# Editing a nanobody against a DksA C4-type domain

The target, a DksA C4-type domain-containing protein from Gammaproteobacteria: MPRDITHKKSHHNAQGPRAMTDDELISEFTRLAERDGKTVLEVGVVTWGGAHSHSPELSWKAFRQWSRPPTNERLAAAQMKALETSRFFRVCRHCKERVNAGHMLDQEICQSCAEKELGVTF

The starting nanobody: QVQLQESGGGLVQPGGSLRLSCAASGSIASIPNVGWYRQAPGKQREPVAISIIGGPEWYAEPVKGRFTISRDNAQNKVYLQMNSLKPEDTAVYYCWLWDVVDGEESWGQGTQVTVSS

The two are predicted to dock like this:
Amino acid sequence: MPRDITHKKSHHNAQGPRAMTDDELISEFTRLAERDGKTVLEVGVVTWGGAHSHSPELSWKAFRQWSRPPTNERLAAAQMKALETSRFFRVCRHCKERVNAGHMLDQEICQSCAEKELGVTF
Amino acid sequence: QVQLQESGGGLVQPGGSLRLSCAASGSIASIPNVGWYRQAPGKQREPVAISIIGGPEWYAEPVKGRFTISRDNAQNKVYLQMNSLKPEDTAVYYCWLWDVVDGEESWGQGTQVTVSS
């Protein structure tokens, strides 16, 4: 995932970064936080312009909140809704995988597929 | 809403060069994705070059090695240097930016590039 890709770090190979499952996306890009006495589900969007970094970082956005901690079922439902929310995640038209919005090249194709179209693997 | 205005298009002979400029009405320093698209007559608009601030630069295969995208965040400009132009590069070229965090997309009005003898 590092921007210069790294992607290189697995072999030149024939494989780009592995597609992430829904559980992996939730683990990587959502979190619970306490804000003003409420439990808040926050969703991270990958950005690149951090003050001290050329590396990607997450911009965390509030998405759902509760006056007390949600049940596991309510939390899972909210997490699935976050995955379906296009400002946070999009489905690449080429590979059909869901990715963080910050990993898209444009609104339709992910950065990983765009790199493959440059002829690295075929 | 940022507004975009392209300039630098025109008529050029095959093998020639042009530099397109795009002036933004507001800051682009925090806009992650900026780029250039083109639309030839009878075709759909297609991406040509996209720059992600702090990240990779992407080029469509037909222009790789010939075109170079750059941005000047201090001047709020995006550029496309086009070298070794071919008749197939004839199109209207559009500046584009996408604030992925806010989900907002902006397009310029386009500038014509014609590559012909």

The site centres on the target's Met104–Gln107 loop, flanked by helical residues such as Ala101 and Gln111 and strand residues such as Trp48 and Lys61. Numbering is sequential along each chain rather than by an antibody scheme.

All structures and binding effects here are computed, not observed. Each design edits the incumbent, the best binder so far.

## 1. Y59T/W96R

Q: Would Y59T/W96R outcompete the starting nanobody?

A: No, it is predicted to lose badly. Tyr59 in CDR2 grazes target Leu118, and Trp96 in CDR3 rests against target Asp106. Arginine could in principle pair with that aspartate, but the variant finds no reliable placement, so neither edit can be singled out.

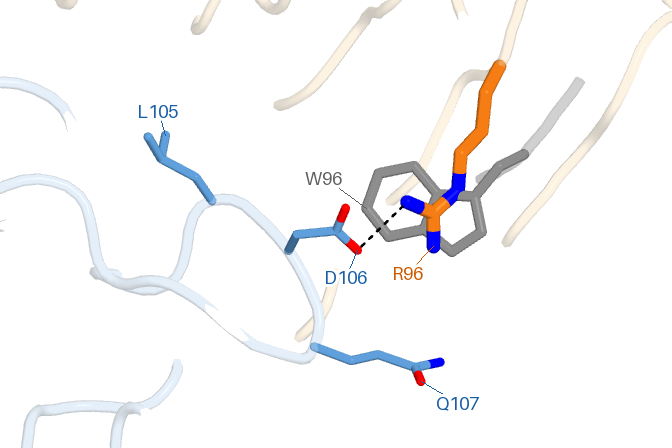
W96R near target Leu105, Asp106 and Gln107, with the old side chain gray, the new one orange and target residues blue. Each close-up shows one of several predicted models, with close polar atoms joined by dashes; the description keeps to bonds found in a majority of the models.

## 2. I50R/G55S

Q: Does binding survive I50R/G55S intact?

A: No, predicted binding weakens sharply. In CDR2, Ile50 lies against target Leu105 and Gly55 skims target Trp48. The variant has no dependable docking, possibly because a charge now occupies a hydrophobic contact.

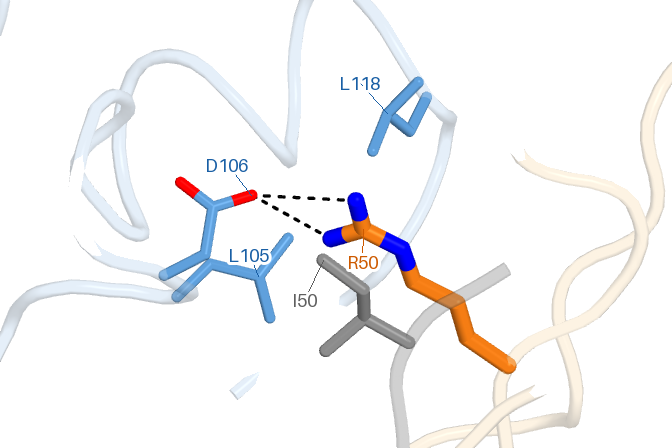
I50R beside target Leu105, Asp106 and Leu118.

## 3. N33R/W58Y

Q: Does N33R/W58Y raise binding?

A: It does, by prediction. Asn33 in CDR1 hydrogen-bonds to the backbone of target Leu105; the longer arginine also reaches the backbone of Gly102 and Met104. In CDR2, Tyr58 keeps tryptophan's contacts with target Leu105 and Ala114, adds Val120 and hydrogen-bonds to Glu115. The bond to target Gln107 passes from binder Glu105 to the Gly103 backbone. Either edit could explain the gain, and both enter the incumbent.

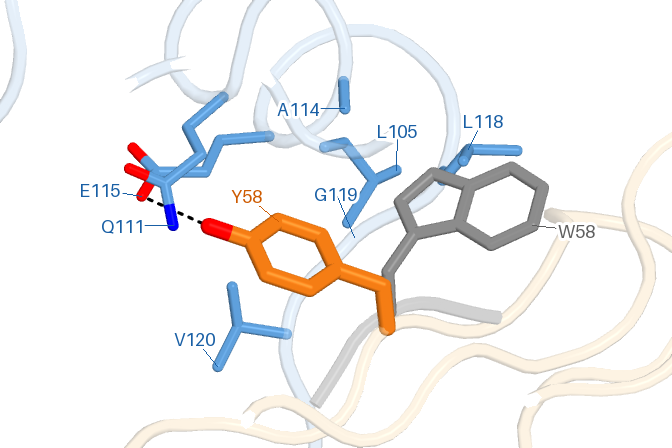
W58Y among target Leu105, Ala114, Glu115 and Val120.

## 4. Y58E/Y59F

Q: Suppose Y58E/Y59F were present. Would the nanobody become a poorer binder?

A: Yes, a poorer one is expected. Glu58 loses all of tyrosine's steady contacts, Phe59 leaves target Thr121, and binder Glu57 loses its backbone bond to that threonine. A carboxylate probably suits this largely hydrophobic patch poorly, especially beside target Glu115.

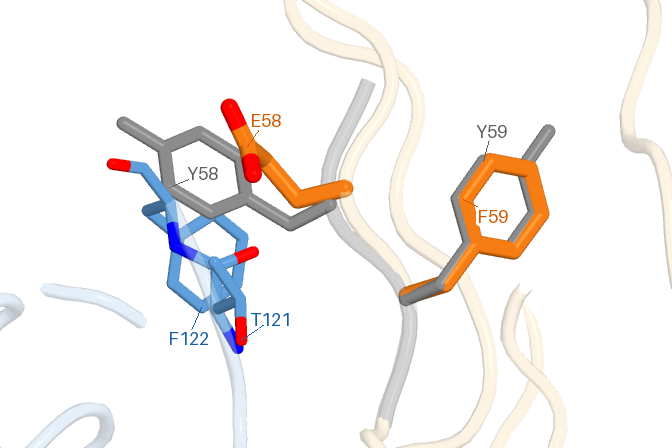
Y58E/Y59F near target Thr121 and Phe122, with the old binder laid onto the new pose.

## 5. P56Y/E57M

Q: What is the net effect of P56Y/E57M?

A: A predicted loss in binding. In CDR2, Tyr56 meets target Phe122 as proline does, and Met57 keeps the backbone bond to target Thr121. Binder Ile52 leaves target Trp48, and the Gln107 bond reverts to binder Glu105. Losing proline's rigidity may unsettle the loop.

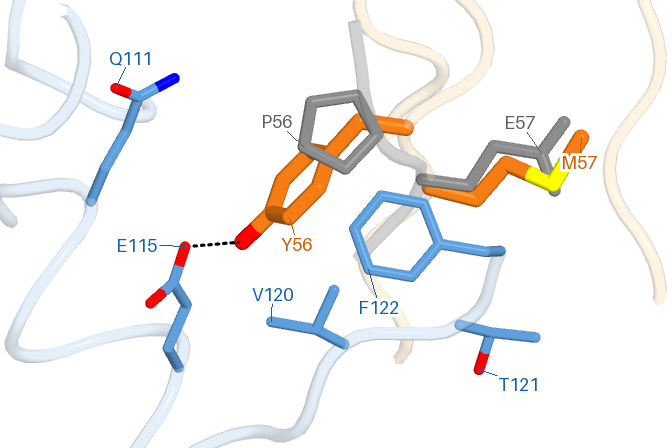
P56Y/E57M alongside target Val120, Thr121 and Phe122.

## 6. V100T/G103L

Q: Would V100T/G103L outcompete the incumbent?

A: No, it would plausibly lose in this prediction. In CDR3, the more polar Thr100 gives up valine's contact with target Ala101. Leu103 touches target Ser86 and Arg87 but drops glycine's bond to Gln107, while binder Trp98 loses target Arg90. The new packing apparently fails to compensate.

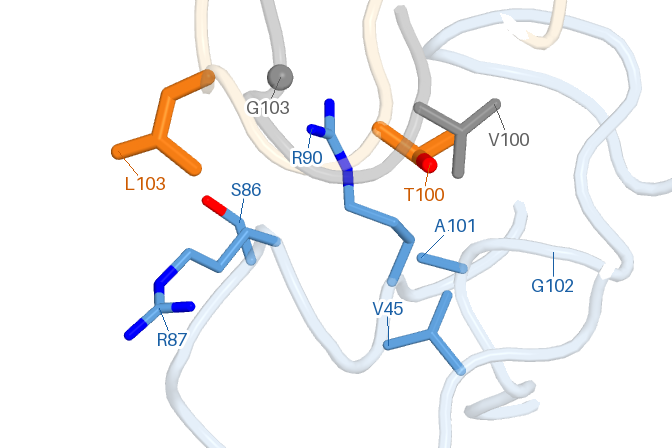
V100T/G103L near target Ser86, Arg87, Arg90 and Ala101.

## 7. W98V/G103P

Q: Does binding survive W98V/G103P intact?

A: No, modelled binding falls steeply, leaving no trustworthy arrangement. Trp98 in CDR3 spans target Arg90, Met104, Asp106 and Gln107, a surface valine is probably too small to cover. Proline also removes the backbone NH at 103 and restricts the loop.

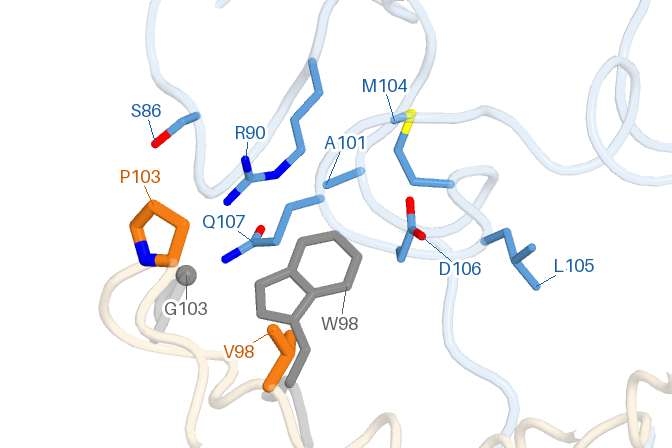
W98V/G103P by target Arg90, Met104, Asp106 and Gln107.

## 8. Y59P/E105R

Q: Does Y59P/E105R raise binding?

A: It doesn't; it lowers predicted binding greatly. Tyr59 touches target Thr121, and Glu105 in CDR3 touches target Gln107. The variant cannot be placed with confidence. Proline may distort the end of CDR2, or the charge reversal may disturb CDR3.

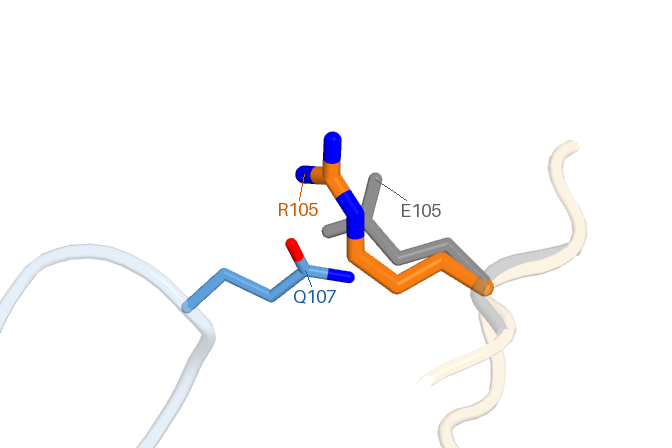
E105R near target Gln107, with the variant laid onto the earlier design's pose.

## 9. P56I/E57L

Q: With P56I/E57L, would the nanobody become a poorer binder?

A: Yes, a poorer one in the model. Ile56 retains target Phe122, but Leu57 only brushes target Val120 and Thr121, without the backbone bond. Gly103 again yields its Gln107 bond to Glu105. New contacts, from binder Lys64 to target Gly119 and binder Val101 to target Val45, evidently fall short.

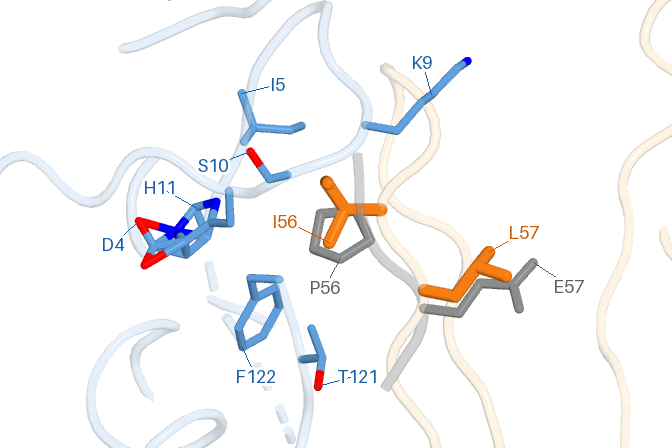
P56I/E57L near target Thr121, Phe122 and N-terminal residues including Ile5 and His11.

## 10. R33M/W98P

Q: What is the net effect of R33M/W98P?

A: A large computed loss, with no settled binding geometry. Methionine cannot reproduce Arg33's hydrogen bonds to the target backbone, and proline lacks Trp98's broad ring. Both edits remove a grip on the central target loop, and either might suffice.

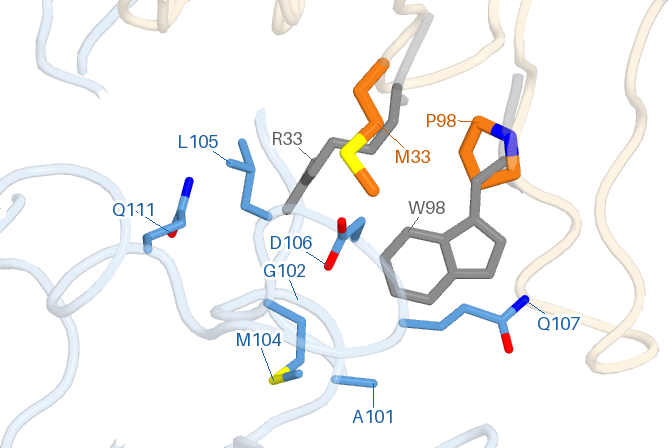
R33M/W98P around target Gly102 and Met104–Gln107, with the variant laid onto the earlier design's pose.

## 11. I53F/G103K

Q: Would I53F/G103K outcompete the incumbent?

A: No, it is expected to lose. Phe53 in CDR2 grazes target Trp48 just as isoleucine does, and Lys103 keeps the backbone bond to target Gln107. The contacts leave this loss unexplained, though CDR3 may prefer glycine's flexibility.

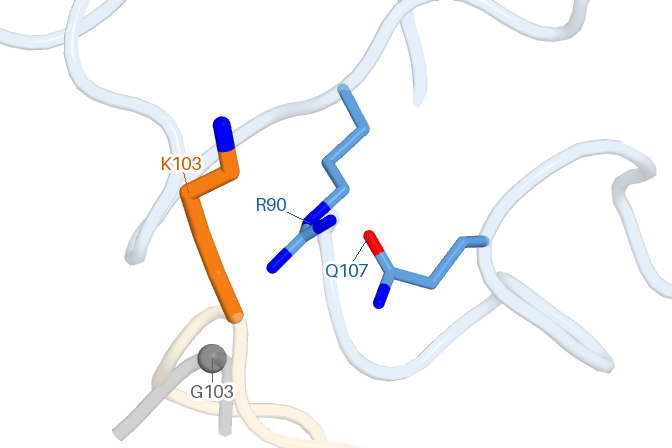
G103K beside target Arg90 and Gln107.

## 12. P56M/E57L

Q: Does binding survive P56M/E57L intact?

A: No, it is predicted to weaken. Met56 holds target Phe122 and Leu57 bonds through its backbone to target Thr121. However, binder Ile52 leaves Trp48, binder Tyr59 leaves Thr121, and Glu105 takes over Gly103's bond to Gln107. Pro56 and Glu57 may support CDR2's shape, but they only ever change together.

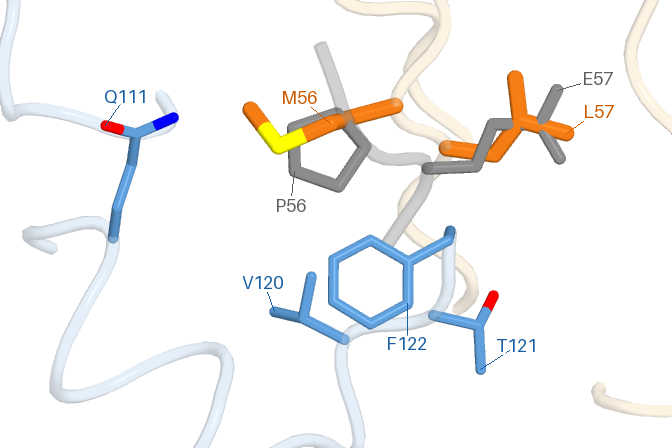
P56M/E57L against target Val120, Thr121 and Phe122.

## 13. P32D/E104V

Q: Does P32D/E104V raise binding?

A: It does, as modelled. Asp32 in CDR1 lightly touches target Thr47, where proline has no steady contact. Position 104 in CDR3 has no lasting partner before or after. Binder Val101 gains a backbone bond to target Arg87, and Glu105 replaces Gly103 in bonding to target Gln107. The benefit may be indirect, through loop shape. Both edits carry forward.

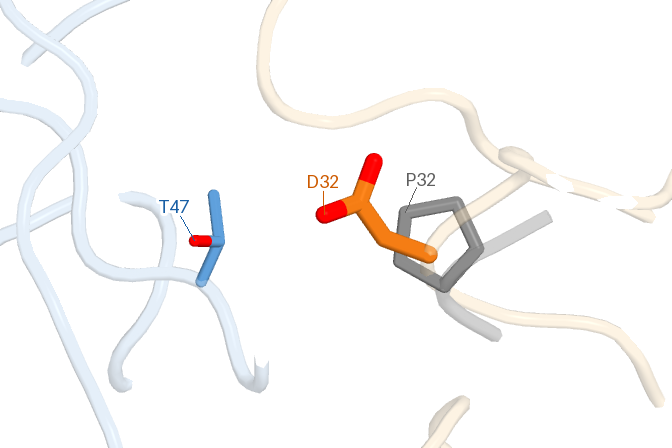
P32D next to target Thr47.

## 14. D32L/V101I

Q: Suppose D32L/V101I were present. Would this be a poorer binder?

A: Yes, a far poorer one by prediction. Leu32 sits more firmly on target Thr47. Ile101 in CDR3 keeps target Lys61 and adds Val45, but loses valine's backbone bond to Arg87. Binder Tyr58 gains a bond to target Gln111. The lost bond may matter, but the contacts hardly explain so large a drop.

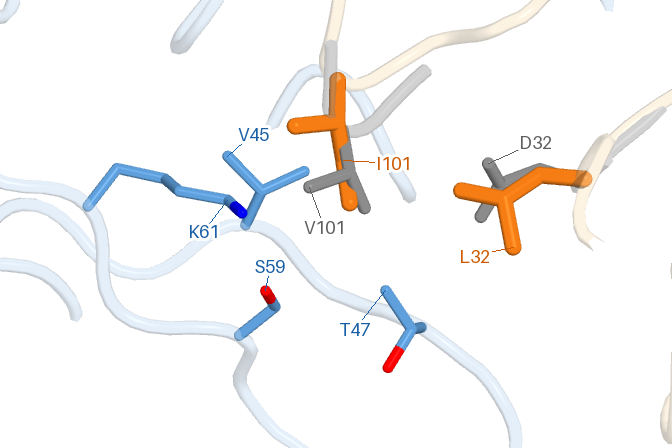
D32L/V101I facing target Val45, Thr47, Ser59 and Lys61.

## 15. Y58W/V104E

Q: What is the net effect of Y58W/V104E?

A: No net effect is predicted, and the incumbent stays. Tyr58 now contacts target Leu105 and Val120; tryptophan adds Ala114 and Leu118. Glu104 still has no steady partner, and binder Val101 loses its bond to target Arg87. Either ring seems acceptable at 58, although the edits could offset each other.

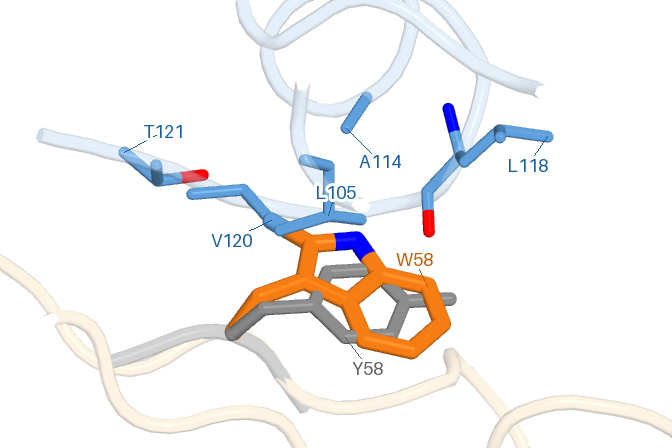
Y58W among target Leu105, Ala114, Leu118 and Val120.

## 16. I53R/G55K

Q: Would I53R/G55K outcompete the incumbent?

A: Yes, the prediction is that it would. Arg53 remains peripheral, skimming target Trp48, Gly49 and now Gly50. Where glycine only grazes Trp48, Lys55 lies against target Trp48 and Phe122 and hydrogen-bonds to Gln111. Lysine's long hydrocarbon stem and polar tip plausibly suit this mixed surface, though its effect is not isolated. Binder Arg33 loses its Leu105 bond, Ile52 leaves Trp48 and Val101 leaves Lys61. Both edits are kept.

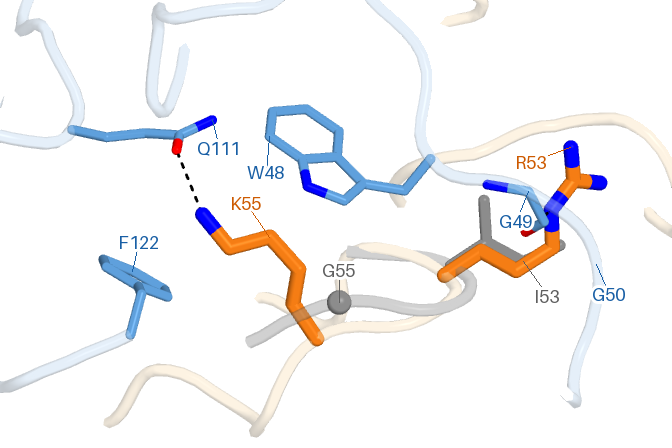
I53R/G55K near target Trp48, Gly49, Gly50, Gln111 and Phe122.

## What this target wants

Design 16 is the overall best, carrying P32D/N33R/I53R/G55K/W58Y/E104V. It has a confidently modelled interface and is predicted to bind far better than the start.

Its sequence: QVQLQESGGGLVQPGGSLRLSCAASGSIASIDRVGWYRQAPGKQREPVAISIRGKPEYYAEPVKGRFTISRDNAQNKVYLQMNSLKPEDTAVYYCWLWDVVDGVESWGQGTQVTVSS

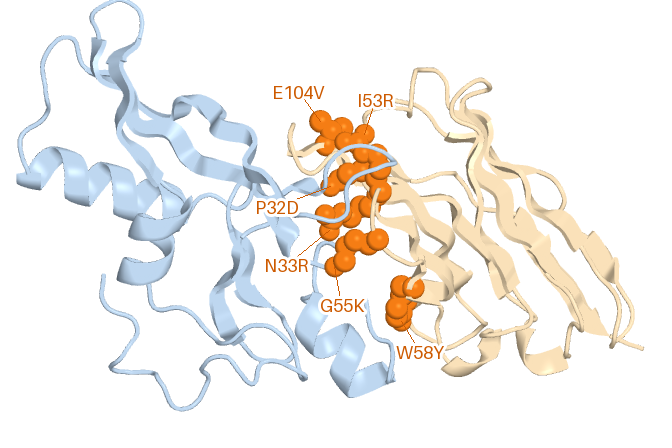
The final complex, with the target pale blue, the binder pale orange and side chains that differ from the start as orange spheres.

The predictions favor a close grip on the target's central loop. Binder Arg33 supplies a long hydrogen-bond donor for the Gly102 and Met104 backbone. Hydrophobic Ile50 and an aromatic at 58 cover target Leu105. Framework Tyr37 and Trp96 meet target Asp106, while Trp98 spreads its broad ring from target Arg90 to Gln107.

Around that core, they favor Lys55 and Pro56 against target Phe122, with the lysine also reaching Trp48 and Gln111. In CDR3, compact valines at 100 and 101 meet target Ala101, Thr47 and Ser59, and Asp102 forms a salt bridge with target Lys61.

They disfavor shrinking Trp98, putting charge at 50, 58 or 96, replacing Tyr59 or Gly103, and swapping Pro56/Glu57 for hydrophobic pairs. Because every edit comes with a partner, these preferences are inferences from pairs. Extra hydrophobic contact alone is a poor guide to predicted binding here.